The target was a cupin type-2 domain-containing protein from Actinomycetes.

Target sequence: MTEKTTLAPVIRRAGEGEKRWFFGGGVFTWKLGSADEEISLIEIDMVEGKWTPVHTHPVSESMWVLDGQIRYRINDDEHELGAGDFVMVPPGVPHAFLVTSGTAKVLGIQPTCECEPFYLGASEPFEGSACIVDFTRIARSAEENGGIEIVGPPPF

Starting minibinder: SRKSRIRLIMFPSPDGGFIVVYLKKGNLFRLDFDEDGDLIDVVDDDDDDDDDDIDEDLIEKLAEVVKENAGDDSREVYRELWEVVKEAQ

Modelled complex:
């Protein structure tokens, strides 16, 4: 017997879902995974020039590019991804990316919600947010909740 | 896998400068730089249960890198800062 008796069907229209400002720079819109769901599906609006250091996650992470262009590094291999393109990075595999278009929109996919505490601790409700990048909040969330490891500087 | 979760993060500041976050043994140190690359504040995290003190020698080295490279691409500065932290381990 579970706490949840039955998961209800979910429909979210374009732009719908819980929105949070992610302190690394971007608006996260949860399609699934912000509550009792078992899979994480986050639509991410990224600004021009958004970049990451080289990092890993403890779970597989996929990115489906919905709009824009992203230069993506996996280990030592580089790829340019545009709308419609898809990438999956296994757990523990170093990767990084750089938005090379004006903006980009992607669907971030993780098959579990193991990293959700990290994302929630590293973000705030979008309504009322000053939308300020604050990596101190990212670092604190990673220390408290896990979900990410930074293993190198940005490769681009 | 590395033993530390996050060791160094650099990112732009709303005021036109940038911020370097350094993590050591669970303690966060935040270094605020102005747009000329001058260090203007050092903030230790409120978690005061650890014995670790601010490593002032490391902070001086990081500040020298930032100042010497003021105006360079921030990602290139980040790579230089990463090497300083690596060598300090």
């Amino acid at each position: 017997m579970t706490e949840k008796t039955t998961l209800a069907p979910v429909i979210r229209r374009a732009g719908e879902g819980e929105k949070r400002w992610f302190f690394g720079g971007g608006v996260f819109t949860w399609k699934l995974g912000s509550a009792d769901e078992e899979i994480s599906l986050i639509e991410i609006d990224m600004v021009e020039g958004k970049w990451t250091p080289v990092h890993t996650h403890p779970v597989s992470e996929s990115m489906w590019v919905l709009d824009g262009q992203i230069r993506y590094r996996i280990n030592d291999d580089e790829h340019e991804l545009g709308a419609g393109d898809f990438v999956m990075v296994p757990p523990g595999v170093p990767h990084a990316f750089l938005v090379t278009s004006g903006t980009a929109k992607v669907l971030g996919i993780q098959p579990t919600c193991e990293c959700e505490p990290f994302y929630l601790g590293a973000s705030e409700p979008f309504e009322g947010s000053a939308c300020i990048v604050d990596f101190t909040r990212i670092a604190r969330s990673a220390e408290e909740n896990g979900g990410i490891e930074i293993v190198g500087p940005p490769p681009f | 896998s590395r033993k530390s979760r996050i060791r160094l993060i650099m990112f732009p500041s709303p005021d036109g400068g940038f911020i370097v976050v350094y993590l050591k043994k669970g303690n966060l140190f935040r270094l605020d730089f102005d747009e000329d690359g001058d260090l203007i504040d050092v903030v230790d995290d409120d978690d005061d249960d650890d014995d670790d003190d601010i490593d002032e020698d490391l902070i001086e080295k990081l500040a020298e890198v930032v100042k010497e490279n003021a105006g360079d691409d921030s990602r290139e500065v980040y790579r230089e800062l990463w090497e300083v932290v690596k060598e300090a381990q």

All structures and effects on binding here were computed, not measured, and reflect how a structure prediction model judged the interface.

The first round tried R30→D in the binder's third strand, and the bottom line was improved predicted binding. The arginine had only grazed target T136, whereas the shorter aspartate sat against it and formed a hydrogen bond, as suits a carboxylate beside a threonine. Binder D45 also settled against target R140. This design became the reference.

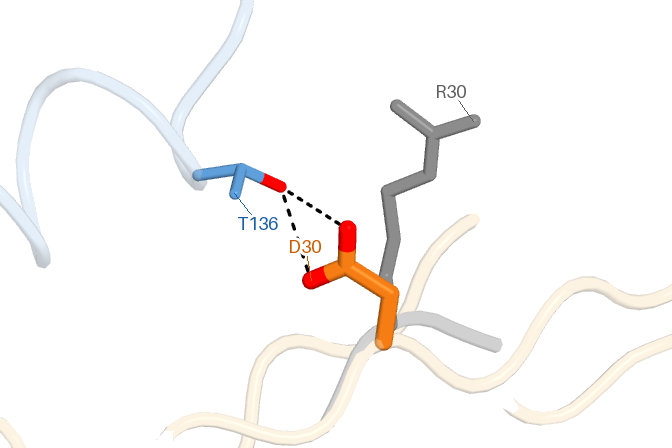
R30→D beside target T136, with the old side chain in gray, the new one in orange and target residues in blue. The close-ups each come from a single predicted structure, whose polar contacts are dashed; the text goes by what most predictions agree on, which may be fewer bonds.

Swapping in F11→R, in the first strand, made for a much weaker predicted binder. The phenylalanine had rested on target D134 and F135, but the mutant could not be placed with confidence. A charged group may have been unwelcome beside the F135 ring, even with an aspartate nearby.

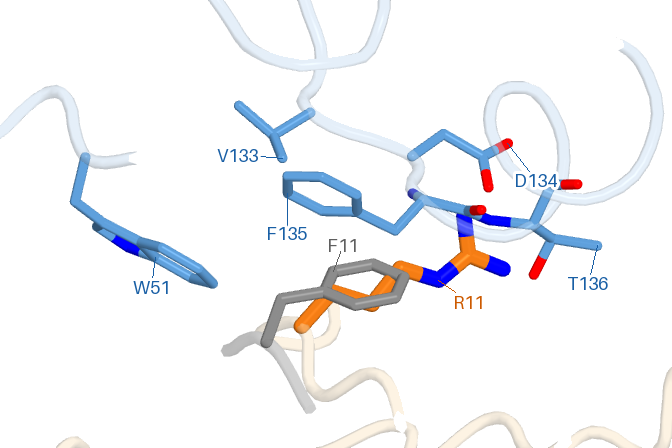
F11→R overlaid on the reference pose, near target V133, D134 and F135.

With I9→L/L23→V/L28→I/D44→N, predicted binding rose. In the first strand, L9 kept the isoleucine's contact with target F135 and also reached I138 and I150, a good hydrophobic match. V23, in the second strand, leaned on target E143, which the leucine had only brushed. I28 still covered target A139 and R140, and position 44 made no lasting contact in either form. Binder R5 gained a backbone hydrogen bond to target E143 and a contact with G146, while D45 lost its packing against target R140. No mutation could be credited alone, and all four entered the reference.

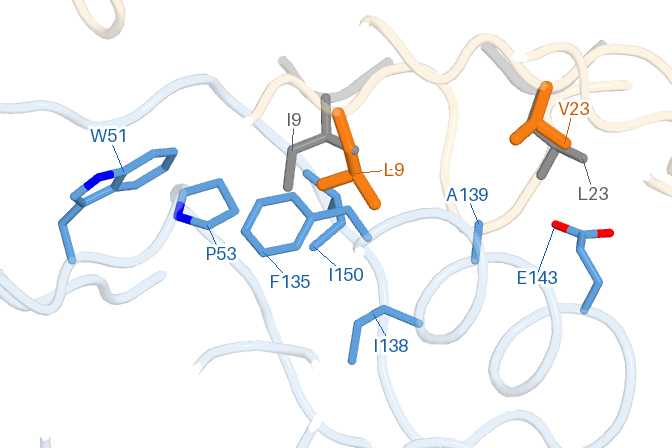
I9→L and L23→V with target F135, I138, E143 and I150.

Next came I6→V/V21→T/D45→S/R75→L, which honestly looked like a large step backward in the prediction, with no reliable pose. Binder I6 had lain on target A139, A142 and I150, V21 on F135 and T136, D45 on T136, and R75, from the second helix, on W51 and P154. Trimming hydrophobic bulk or putting a hydroxyl beside F135 could have hurt, but the effects could not be separated.

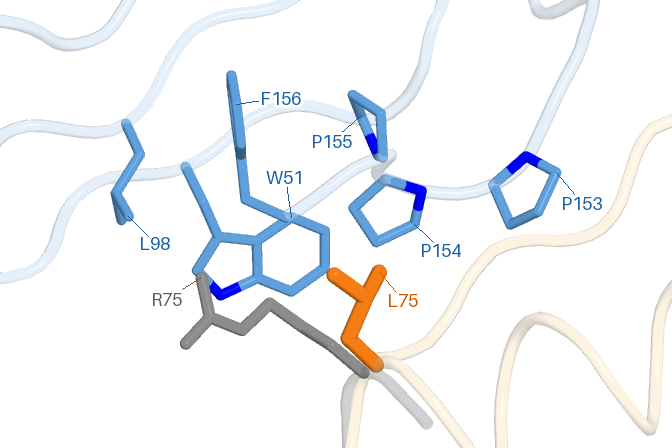
R75→L overlaid on the reference pose, near target W51, L98 and P154.

For F11→A, the model said the interface weakened. The reference ring spanned target V133, D134 and F135, and alanine reached only F135. Binder R5 also lost its hold on target E143, G146 and I150, including a backbone-to-backbone hydrogen bond with I150. In this setting the ring apparently helped steady the binder's N-terminal stretch.

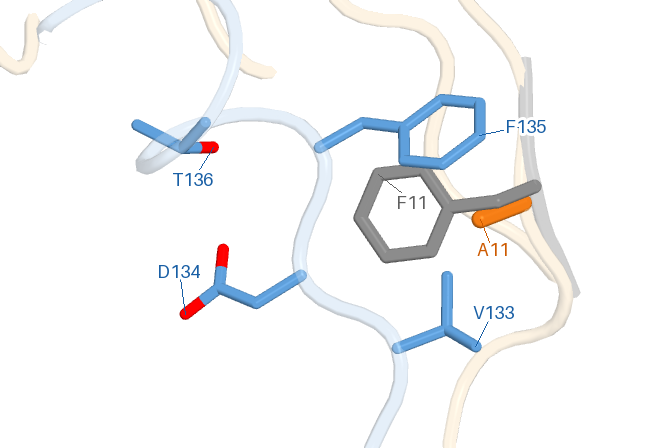
F11→A beside target V133, D134 and F135.

The bottom line on S4→G/I6→F/L9→M was far poorer predicted binding. Loop position 4 had hardly engaged the target, but F6 abandoned the isoleucine's site on target A139, A142 and I150. M9 touched target A139 and I150 while giving up F135 and I138. Binder R5 let go too, and a new salt bridge from binder R7 to target E143 did not compensate. Lost hydrophobic packing seemed the likeliest cause.

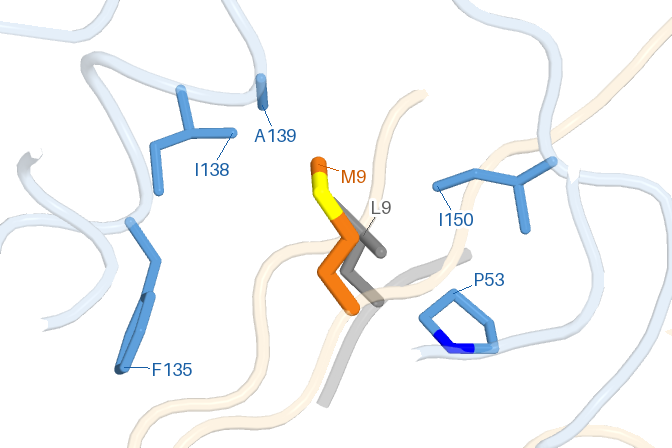
L9→M among target F135, I138, A139 and I150.

Introducing R5→V/D45→Q/R79→L left a much weaker binder in the model, without a trustworthy placement. Besides disturbing the loop contacts of R5 and D45, this removed a second-helix arginine that lay along target P153 and hydrogen-bonded to the backbone of P154 and F156. A leucine side chain cannot donate such bonds, which may have accounted for part of the loss.

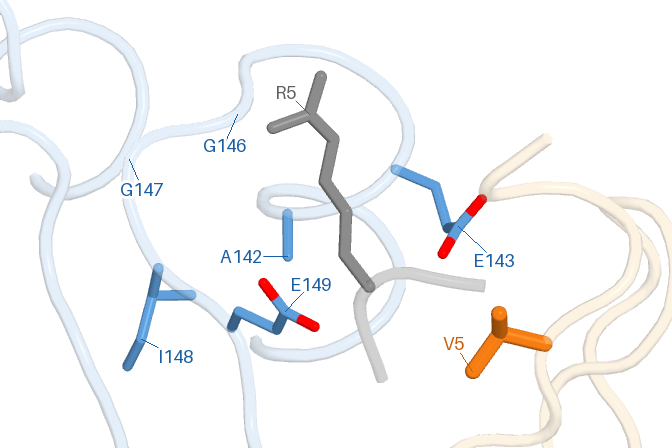
R5→V overlaid on the reference pose, near target E143, G146 and E149.

Given V21→L, predicted binding dropped. From the second strand, valine had touched both target F135 and T136, whereas leucine kept only F135. Binder R5 slipped off target E143 and G146, and binder F11 off target V133, suggesting that the longer side chain nudged its neighbours out of position.

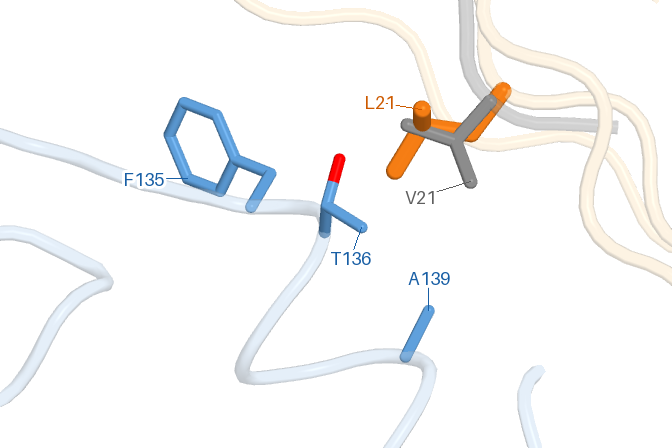
V21→L facing target F135, T136 and A139.

The S4→R/R5→T/F11→L mutant also looked like a step backward computationally. Neither R4 nor T5 held on to the target, so the contacts of R5 vanished. L11 retained target V133 and F135 but missed D134, and contact with target A139 passed from binder I6 to L9. Either the loop or the strand could have been responsible.

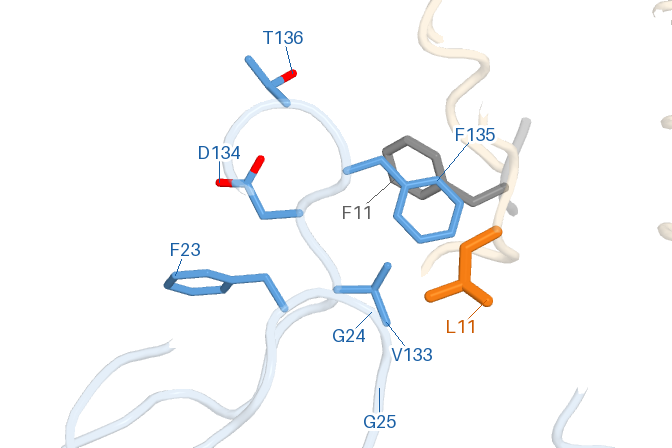
F11→L with target V133, D134 and F135.

With G26→Q, the model reported a greatly weakened interface and no dependable pose. This loop glycine had scarcely met target E143, so contacts did not explain the result. Glycine tolerates backbone angles that other residues resist, and the turn between the second and third strands may have needed that freedom.

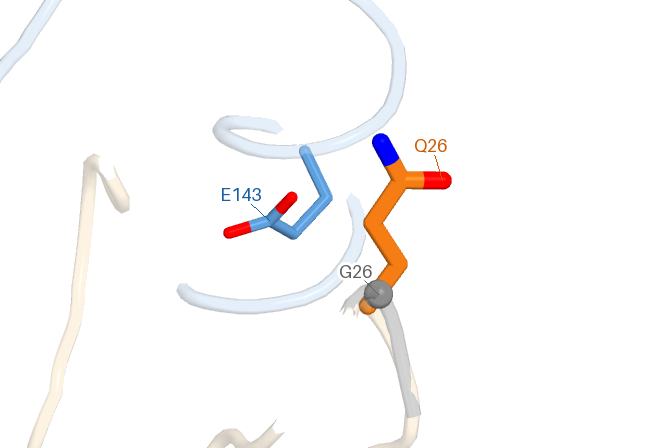
G26→Q near target E143.

For R79→W, the bottom line was much poorer predicted binding, and the complex became uncertain. Tryptophan can stack well on proline, but its rigid ring probably could not both cover target P153 and reach the backbone of P154 and F156, as the flexible arginine had.

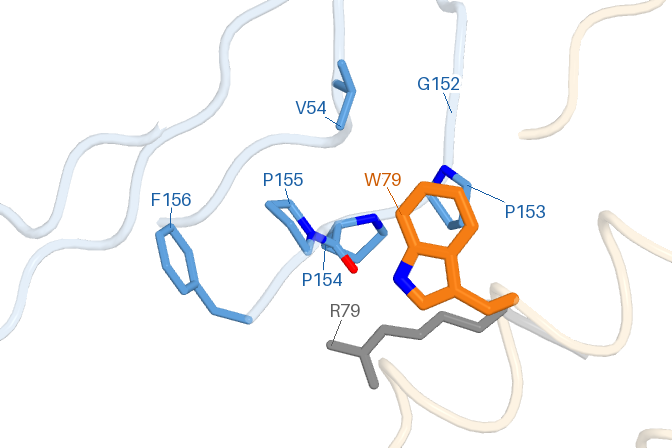
R79→W overlaid on the reference pose, beside target P153, P154 and F156.

Putting in L9→R/M10→F/V21→A gave a far weaker predicted binder that found no convincing position. M10 had been marginal to the interface, but L9 and V21 both pressed on target F135. Bringing a charge into the patch of target F135, I138 and I150 while shrinking the neighbouring valine plausibly spoiled that hydrophobic cluster.

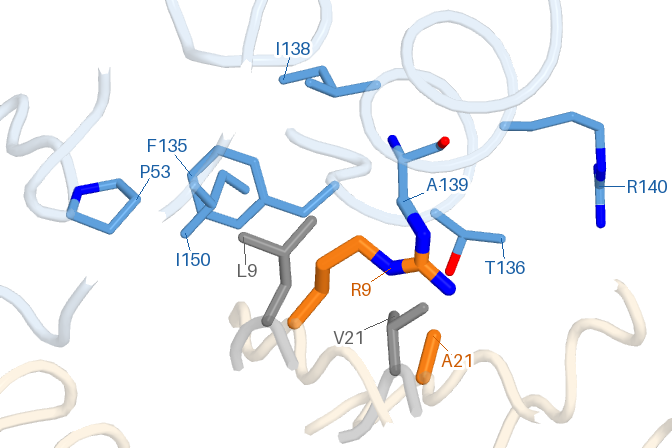
L9→R and V21→A around target F135, T136, I138 and I150.

With P14→W/I28→Q/D30→L, computed binding fell steeply and no clear pose emerged. The loop proline had only skimmed target I132. In the third strand, glutamine put a polar group where I28 had covered target A139 and R140, and leucine could not reproduce the hydrogen bond from D30 to target T136. Any of these changes could have contributed.

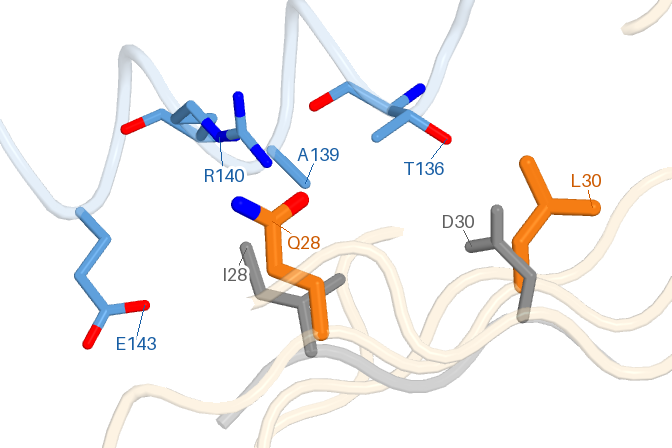
I28→Q and D30→L opposite target T136, A139 and R140.

On its own, F11→L looked like a step backward in the prediction. Leucine again held target V133 and F135 without D134, and binder R5 lost its contacts even though it was not mutated. New contacts from binder R7, L9 and R75, to target E143, A139 and F156 respectively, did not offset this. Hydrophobicity alone apparently could not stand in for the ring.

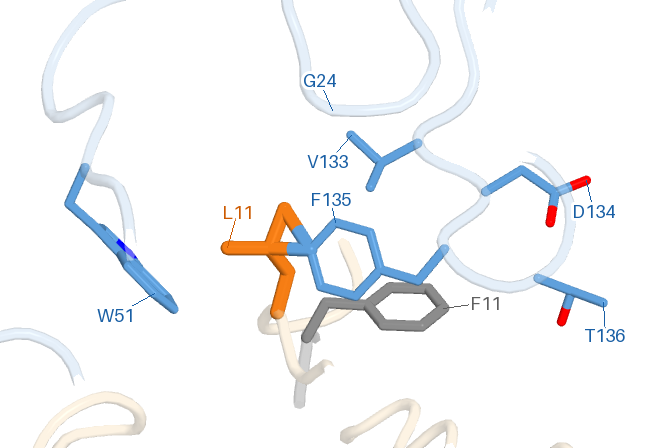
F11→L alongside target V133, D134 and F135.

For L9→I/M10→R/F11→L/I28→F, the model indicated a much weaker interface. Positions 9 and 10 had no stable contact, and L11 touched only target D134, so none of them covered F135. F28 shifted from target A139 toward E143 while keeping R140. Binder D30 gained a salt bridge to target R140, but R5 came loose. Again a new ion pair seemed a poor trade for hydrophobic packing.

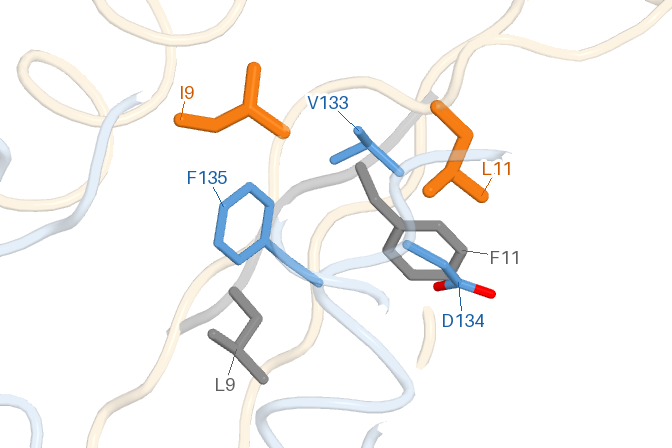
F11→L and L9→I near target V133, D134 and F135, with the reference binder overlaid on the new pose.

The verdict on R79→S was far poorer predicted binding. Serine still touched target P153, but the hydrogen bonds to the backbone of P154 and F156 were gone. Binder R5 also traded its earlier contacts for a salt bridge with target E149. Together with the leucine and tryptophan variants, this suggested that position 79 needed a long hydrogen-bond donor.

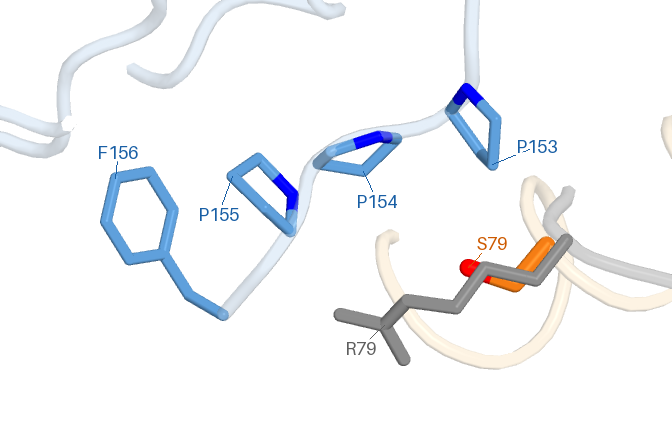
R79→S beside target P153, P154 and F156.

Swapping in R7→F/M10→V/F11→G produced a much stronger predicted binder. R7, in the first strand, had only grazed target V151, whereas F7 lay on target A139, A142 and I150, the nonpolar site previously occupied by binder I6. V10 stayed peripheral, G11 kept just a faint contact with target F135, and binder R5 switched to a salt bridge with target E149. The new ring was the most plausible source of the gain, though it was never tested alone. Evidently neither F11 nor the old backbone bonds of R5 were indispensable in this arrangement. All three mutations were kept.

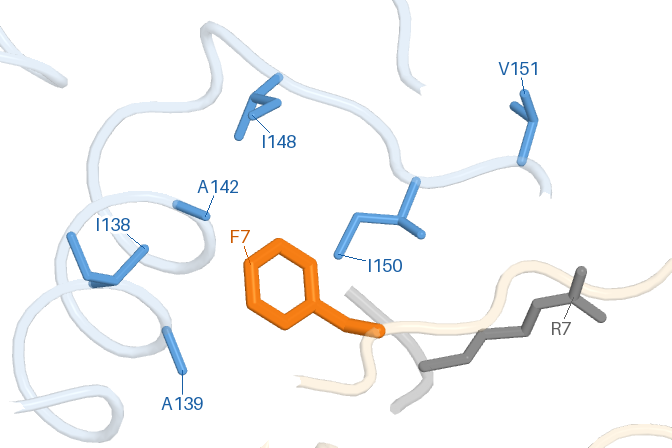
R7→F among target A139, A142 and I150.

That design was the best of the run and was predicted to bind far better than the start, with a confidently modelled interface. It carried R7→F/I9→L/M10→V/F11→G/L23→V/L28→I/R30→D/D44→N.

Final sequence: SRKSRIFLLVGPSPDGGFIVVYVKKGNIFDLDFDEDGDLIDVVNDDDDDDDDDIDEDLIEKLAEVVKENAGDDSREVYRELWEVVKEAQ

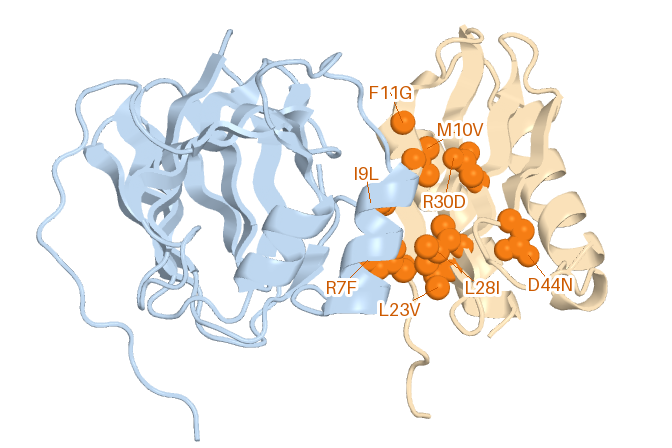
The final complex, with the target in pale blue, the binder in pale orange and side chains that differ from the start as orange spheres.

For this target, the predictions favored hydrophobic cover for the helix running from F135 to E143 and for nearby I150. On the binder, that meant an aromatic ring at position 7, leucine at 9, compact valines at 21 and 23, and isoleucine at 28. Around them sat polar partners: binder D30 for target T136, D45 for R140 and R5 for E149. The binder's second helix held the target's C-terminal tail and W51 through R75, Y78, R79 and W82. Of these, R79 had the clearest support, apparently for reaching the tail's backbone, while Y78 and W82 were never varied.

The predictions argued against charges beside target F135, a longer side chain at binder position 21, replacing G26 or R79, and giving up hydrophobic contacts for a salt bridge. Replacing binder F11 was favored only in the design that also placed a ring at position 7.